Designing a nanobody against a bacterial galectin

The target was a bacterial galectin, possibly a single domain of a larger protein. The binding site lay mostly on its strands, where a hydrophobic patch was bordered by polar and charged side chains and a few loop residues.

Target sequence: MTTDINEPIKVKLIVGKGSIKIISLFWNNRVIPVESITYRWTTKKGIYPLFHFAVLSNGSVIEIHFNPVYLQWELDRIHMDG

The binder was a nanobody, which started from this sequence: QVQLVESGGGLAKPGGSLRLSCVATGTFYSINIAGWYRQAPGKDRELVAEINRRGTTNYADSVKGRFTISRDDAKNAVYLQMSDLKSEDTAVYYCNILVLEDEGGTPTIRRYWGQGTRVTVSS

Predicted structure:
Amino acid sequence: MTTDINEPIKVKLIVGKGSIKIISLFWNNRVIPVESITYRWTTKKGIYPLFHFAVLSNGSVIEIHFNPVYLQWELDRIHMDG
Amino acid sequence: QVQLVESGGGLAKPGGSLRLSCVATGTFYSINIAGWYRQAPGKDRELVAEINRRGTTNYADSVKGRFTISRDDAKNAVYLQMSDLKSEDTAVYYCNILVLEDEGGTPTIRRYWGQGTRVTVSS
Repeated sequence: MTTDINEPIKVKLIVGKGSIKIISLFWNNRVIPVESITYRWTTKKGIYPLFHFAVLSNGSVIEIHFNPVYLQWELDRIHMDG
Repeated sequence: QVQLVESGGGLAKPGGSLRLSCVATGTFYSINIAGWYRQAPGKDRELVAEINRRGTTNYADSVKGRFTISRDDAKNAVYLQMSDLKSEDTAVYYCNILVLEDEGGTPTIRRYWGQGTRVTVSS
């Protein structure tokens, strides 16, 4: 079951040596740990890229994206059983 | 653990009104998305209405202008005001919430469903 959220969030991450590791999301005033990135892709908004990530957290797959124009992370949707 | 208790269903005549209520009990930080789904006999479960923490709503086209979803976070309650009821509104209505709850000190996203409340609209 997929639920659209469309909310701004903060993301803790580490970038280096050609890699990215997403550590946690800050959403609803709580730190939600991220286990792994399961998929990543890029779309366009006009001439600018949007960077998308699907991350795993306690049985949920969370889709987030980064808008480099506004330096903003958003939680797009959550996929979970039931 | 969280449980949902739905109420307010029953029999109505066409053009009538009903108010469904859903109260969440248990331990959790917050309700993020709350909504009502319905399932008529022989049909798939479908979204009726949903509301986020900011009060933004989304309605199925078939109920727009007739149904209003609302929430009361102090009571952990979600409501569906149904007006101008039609026979095609006959279904079992399910409350659904997406919550952020504490699982061993770790904030965890969980989804919960109510047991359903029956709404029958007939002349």

All structures and binding effects described here were predicted by computer, not measured in the laboratory. Residues are numbered sequentially along each chain, without an antibody numbering scheme. Every substitution was in the binder, and each design was compared with the best so far, called the reference, which at first was the starting nanobody.

The first design combined Tyr29Ser in CDR1 with Arg110Gly and Arg111Glu in CDR3, and predicted affinity fell sharply. Tyr29 had rested against target Arg30, and Arg110 had only grazed the target. Arg111 had lain against target Met1 and Met80 and hydrogen-bonded to Thr3. The variant could not be placed reliably. Glutamate is shorter than arginine and opposite in charge, so it may have failed in that role, though the other substitutions could share the blame.

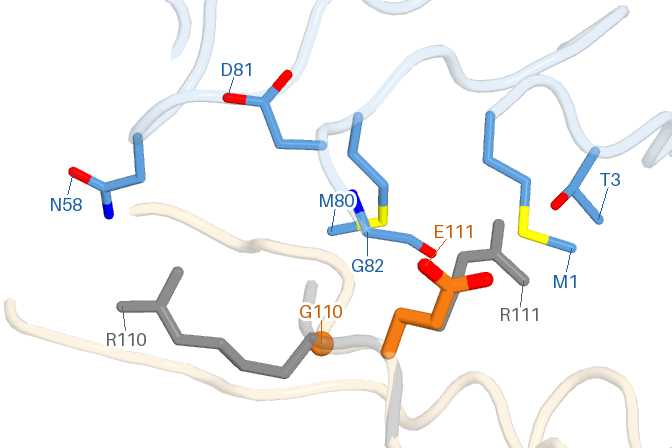
Arg111Glu and Arg110Gly, laid onto the reference pose near target Met1, Thr3, Asn58 and Met80, with old side chains gray, new ones orange and target residues blue. Throughout, dashed lines are the polar contacts of just the one model drawn; the description keeps to bonds found in a majority of the models.

With Arg53Ser in CDR2 and Thr108Val in CDR3, predicted affinity rose. Arg53 had touched and hydrogen-bonded to target Asn28, whereas serine bonded to both Asn28 and Glu7. Val108 stayed against target Asn58 without threonine's hydrogen bond. Binder Asn32, Asn52 and Arg54 gained contacts with target Asn28, Glu7 and Pro8, respectively, suggesting that the smaller serine let the loops settle closer. Neither substitution was tested alone, and both entered the reference.

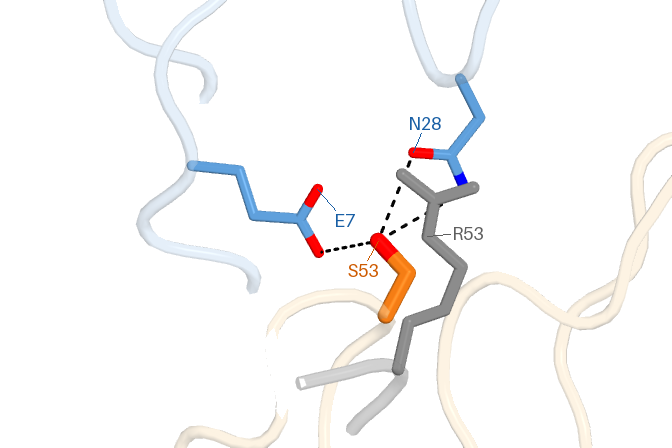
Arg53Ser beside target Glu7 and Asn28.

Ser53Leu together with Leu98Pro in CDR3 was expected to reduce affinity greatly. No dependable complex emerged. Leucine has no hydroxyl to continue serine's bonds to target Glu7 and Asn28. Proline replaced a side chain that had touched target Thr3 and Met80, and it may also have distorted the base of CDR3.

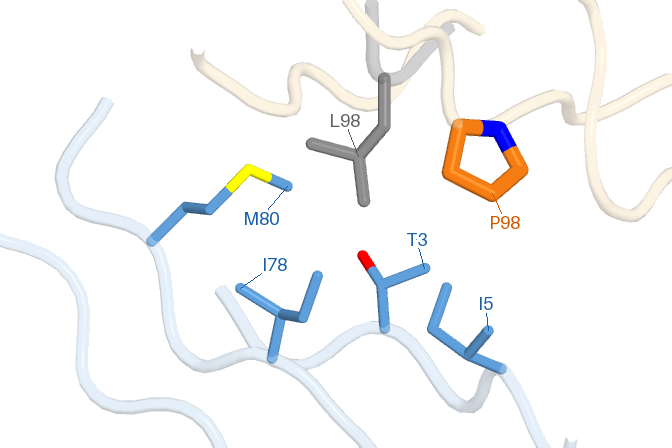
Leu98Pro near target Thr3, Ile5, Ile78 and Met80.

The next design carried Tyr29Glu, Ser30Gly and Thr106Ala, and predicted affinity decreased steeply. Glu29 kept contact with target Arg30 and added a salt bridge. However, Gly30 lost serine's light touch on target Asn28, Ala106 in CDR3 drew away from target Pro33, and binder Asn32 lost its hold on Asn28. An exposed salt bridge often yields little because water competes for both charges, and this one apparently could not offset the losses.

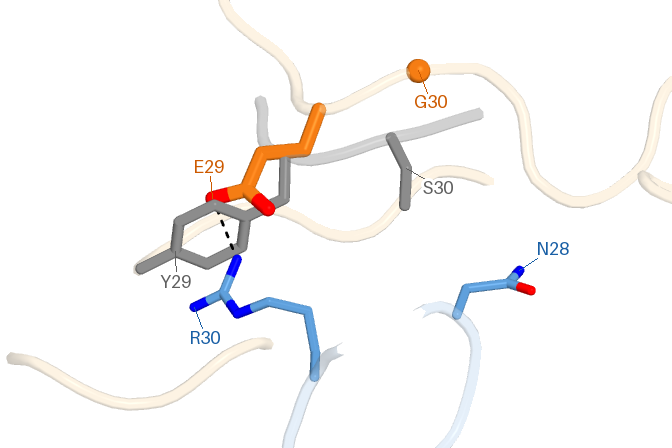
Tyr29Glu and Ser30Gly with target Asn28 and Arg30.

Pairing Tyr29Glu with Asn32Tyr, also in CDR1, made predicted affinity fall. The salt bridge to target Arg30 formed again. Asn32 had sat against target Trp27 and Asn28, and the larger tyrosine also reached Ile5 and Glu7, exchanging the hydrogen bond to Asn28 for one to Glu7. Meanwhile, binder Ile33 left target Thr3 and Ile5, and binder Asn52 left Glu7. The ring probably made its contacts at its neighbours' expense.

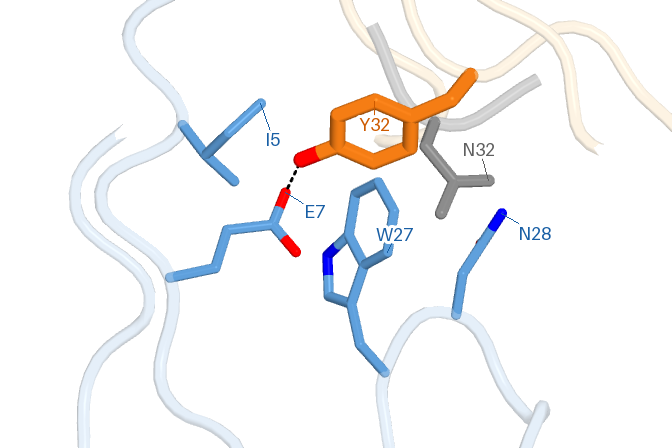
Asn32Tyr among target Ile5, Glu7, Trp27 and Asn28.

Asn32Phe alone brought a large decrease in predicted affinity. The binder no longer had a well-defined position on the target. Phenylalanine is nearly as bulky as tyrosine but cannot hydrogen-bond through its side chain to target Asn28 or Glu7, which suggested that this position favored a small polar residue.

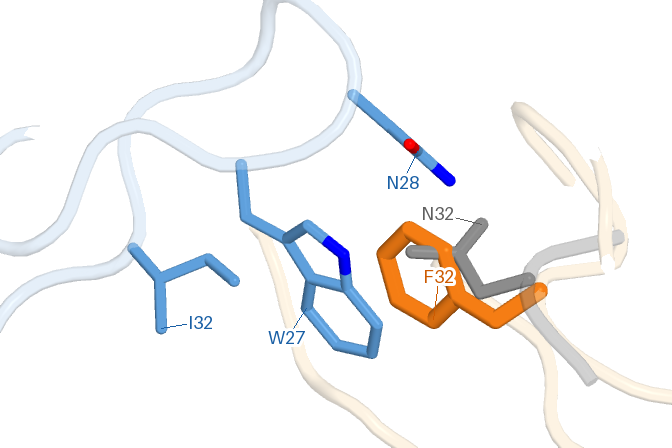
Asn32Phe near target Trp27, Asn28 and Ile32.

When Asn32His was combined with Leu100Asp and Ile109Val in CDR3, predicted affinity fell a long way. The placement was again uncertain. Leu100 had lain against target Arg30 and Ile32, and Ile109 had occupied the hydrophobic patch of target Trp27, Ile32, Ile62, Ile78 and Met80. Aspartate brought charge to a nonpolar contact, valine offered less bulk, and histidine put another ring at binder position 32. Any of these could have contributed.

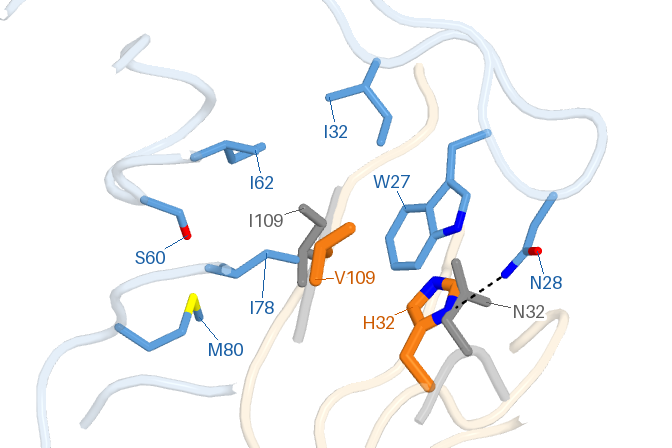
Ile109Val and Asn32His with target Trp27, Asn28, Ile32, Ile62, Ile78 and Met80.

Asn52Arg in CDR2, made with Leu98Ala, was expected to reduce affinity severely. Asn52 had touched target Glu7, and Leu98 had touched target Thr3 and Met80. Although arginine complements glutamate in charge, no convincing complex formed. It may have been too long for the space, while alanine may have left a gap.

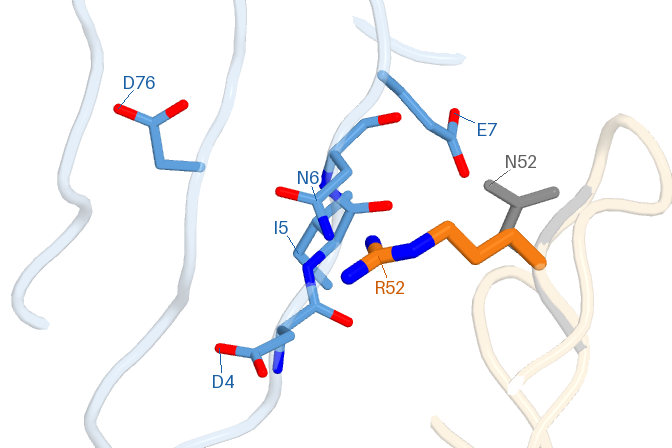
Asn52Arg, laid onto the reference pose near target Asp4, Ile5, Asn6 and Glu7.

For Ile31Glu and Ile33Val in CDR1 with Thr106Val, predicted affinity decreased. Ile31 had made no lasting contact, but Glu31 reached target Asn28. Val33 kept target Thr3 and lost Ile5, while Val106 stayed on target Pro33. Binder Arg54 gained a salt bridge to target Glu7, yet binder Asn32 came away from target Trp27 and Asn28, a loss that may have outweighed the gains.

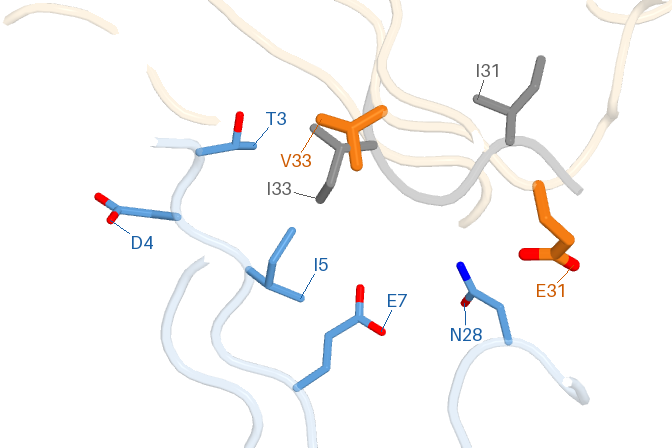
Ile33Val and Ile31Glu near target Thr3, Ile5, Glu7 and Asn28.

Ile33Leu on its own was expected to enhance affinity. Isoleucine had pressed against target Thr3 and Ile5, whereas leucine only brushed Thr3, Asp4 and Ile5, so the contacts did not explain the gain. Leu33 was carried into the reference.

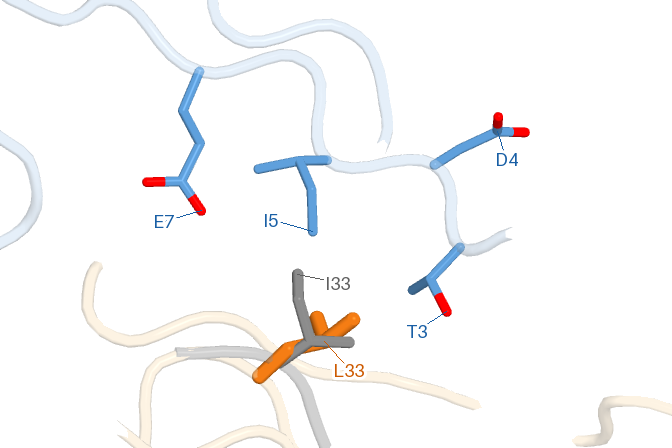
Ile33Leu beside target Thr3, Asp4, Ile5 and Glu7.

Predicted affinity increased with Pro107Ala in CDR3. Proline had leaned on target Arg30, while alanine formed a backbone-to-backbone hydrogen bond with target Val31. Unlike proline, alanine has a backbone NH, which plausibly let the loop pair with this strand. Binder Leu100 also gained contact with target Trp27. This design became the reference.

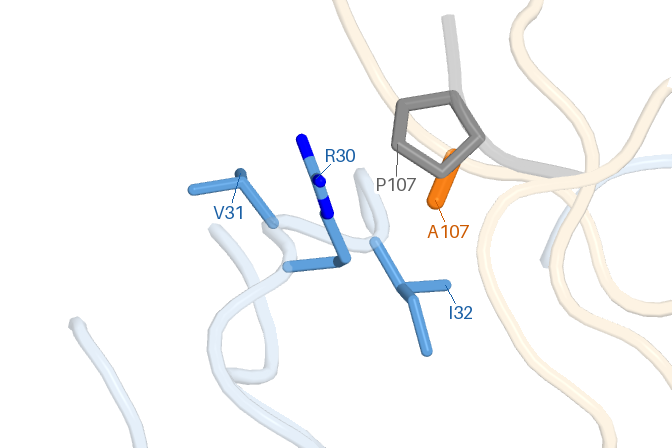
Pro107Ala beside target Arg30, Val31 and Ile32.

A design with Asn32Ile, Leu33Lys and Ala107Gly showed a steep fall in predicted affinity. Gly107 preserved the backbone bond to target Val31, and Lys33 touched target Thr3 and bonded to the backbone of Asp4. Binder Ile32, however, kept only target Trp27 and lost Asn28. Binder Asn52 lost a hydrogen bond to target Glu7, and binder Leu100 and Ile109 lost target Trp27 and Ile62, respectively. The interface seemed to have loosened in several places.

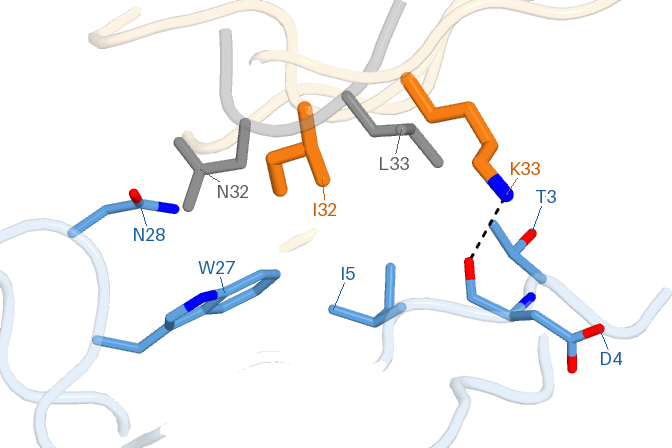
Asn32Ile and Leu33Lys with target Thr3, Asp4, Ile5, Trp27 and Asn28.

Tyr29Trp left predicted affinity essentially unchanged. Both rings lay against target Arg30, as aromatic side chains often do with arginine, and the larger one found no new partner. The reference kept tyrosine.

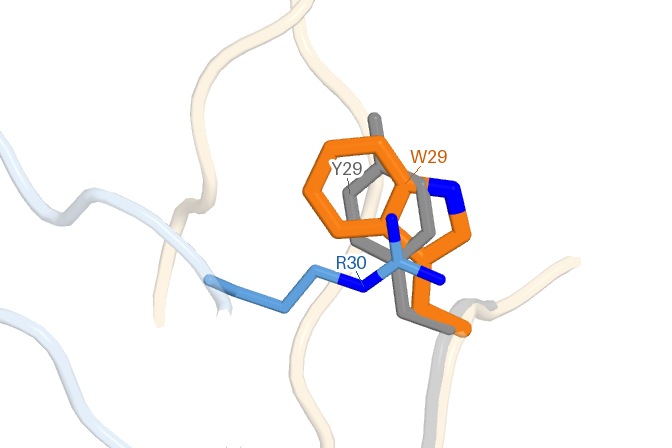
Tyr29Trp beside target Arg30.

With Tyr29Leu, Arg54Gly and Leu98Ile, predicted affinity held about level, and the reference stayed as it was. Leu29 still touched target Arg30, so that contact did not require a ring. Gly54 gave up arginine's contact with target Pro8, while Ile98 kept target Thr3 and added Trp27. The effects were either small or cancelled out.

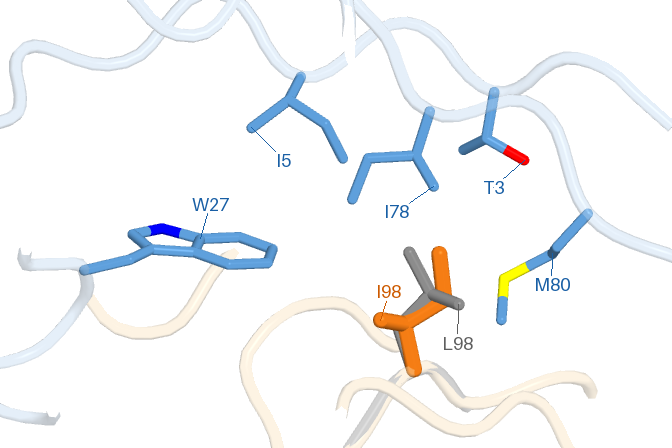
Leu98Ile near target Thr3, Ile5, Trp27, Ile78 and Met80.

Ser30Tyr, Asn52Arg and Ile109Leu together caused a large fall in predicted affinity. The complex could not be modelled with confidence. Tyrosine added bulk where serine had skimmed target Asn28, arginine replaced an asparagine bonded to target Glu7, and leucine changed the branching of the side chain in the hydrophobic patch. Their effects could not be separated.

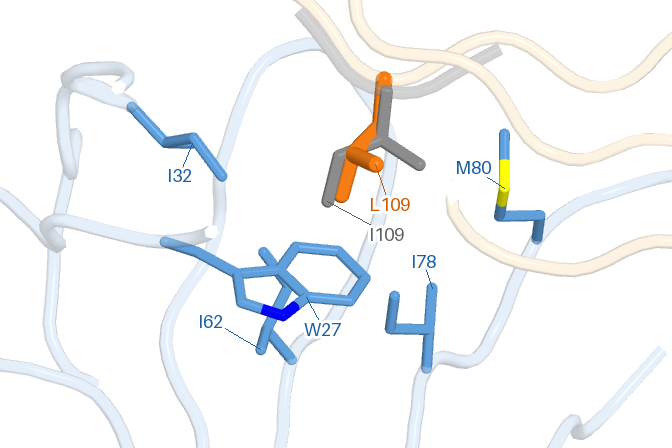
Ile109Leu among target Trp27, Ile32, Ile62, Ile78 and Met80.

The single substitution Ile109Phe was expected to reduce affinity drastically. Isoleucine had nestled among target Trp27, Ile32, Ile62, Ile78 and Met80, but with phenylalanine no reliable arrangement was found. Since both are hydrophobic, size and shape were the likely problem. The designs containing valine or leucine here were consistent with a tight fit, although they carried other substitutions too.

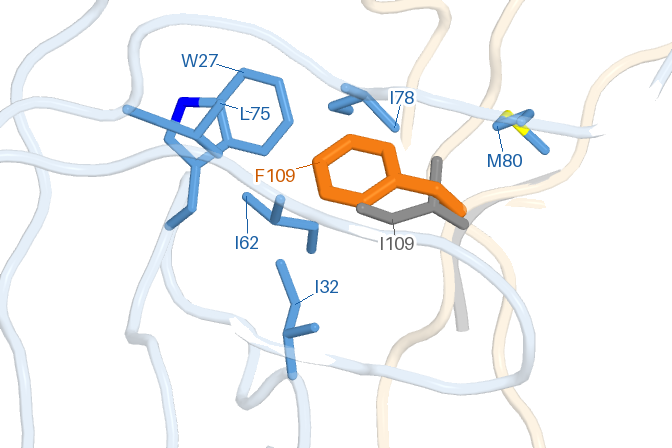
Ile109Phe among target Trp27, Ile32, Ile62, Leu75, Ile78 and Met80.

Tyr29Trp was then combined with Leu33His and Arg54Ile, and predicted affinity rose. Trp29 remained on target Arg30. His33 sat firmly against target Thr3 and Ile5, which leucine had only brushed, and Ile54 lay against target Glu7, whereas arginine had touched Pro8. Binder Asn52 traded its hydrogen bond to Glu7 for bonds to the backbone of target Ile5 and Asn6, and the backbone of binder Ser53 bonded to Glu7. Because Tyr29Trp alone had been neutral, the gain probably came from one or both of the other substitutions. All three were kept.

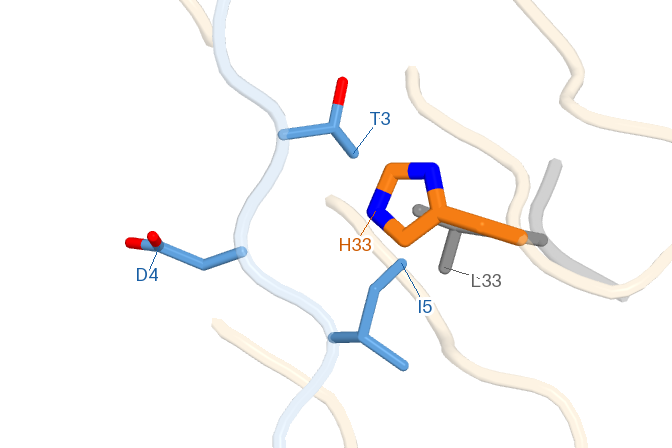
Leu33His beside target Thr3, Asp4 and Ile5.

That design was the best overall, with a confidently modelled interface and a predicted affinity far above that of the starting nanobody. It differed from the start by Tyr29Trp, Ile33His, Arg53Ser, Arg54Ile, Pro107Ala and Thr108Val.

Final sequence: QVQLVESGGGLAKPGGSLRLSCVATGTFWSINHAGWYRQAPGKDRELVAEINSIGTTNYADSVKGRFTISRDDAKNAVYLQMSDLKSEDTAVYYCNILVLEDEGGTAVIRRYWGQGTRVTVSS

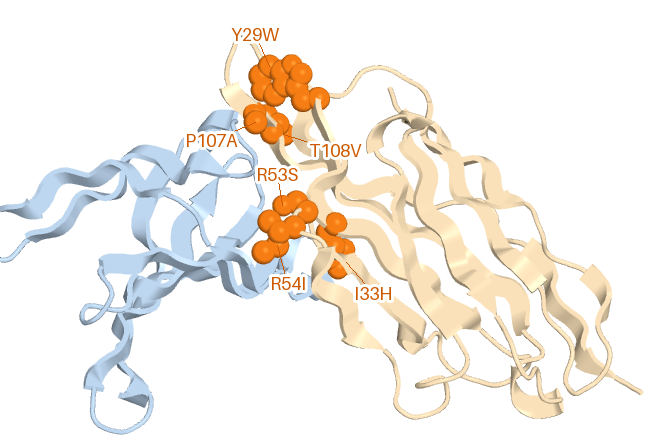
The final complex, with the target pale blue, the binder pale orange and the side chains that differ from the start as orange spheres.

For this target, the predictions favored isoleucine at binder position 109 to fill the hydrophobic patch, supported by aliphatic side chains at 98 and 100. They favored alanine over proline at 107, with its backbone bonded to target Val31. The best design also retained Arg111 against target Met1, Thr3 and Met80. Along the polar edge, the preference was for small hydrogen-bonding side chains: binder Asn32 facing target Asn28, and binder Asn52 and Ser53 facing the stretch from target Ile5 to Glu7. Leucine or histidine suited binder position 33, while position 29 accepted tyrosine, tryptophan or leucine against target Arg30.

The predictions argued most directly against phenylalanine at binder positions 32 and 109. From combined substitutions, they also cautioned against other bulky or nonpolar residues at 32, arginine at 52, proline or alanine at 98, and acidic residues at 29, 100 or 111. Overall, they favored a close fit and preserved hydrogen bonds over added bulk or new salt bridges.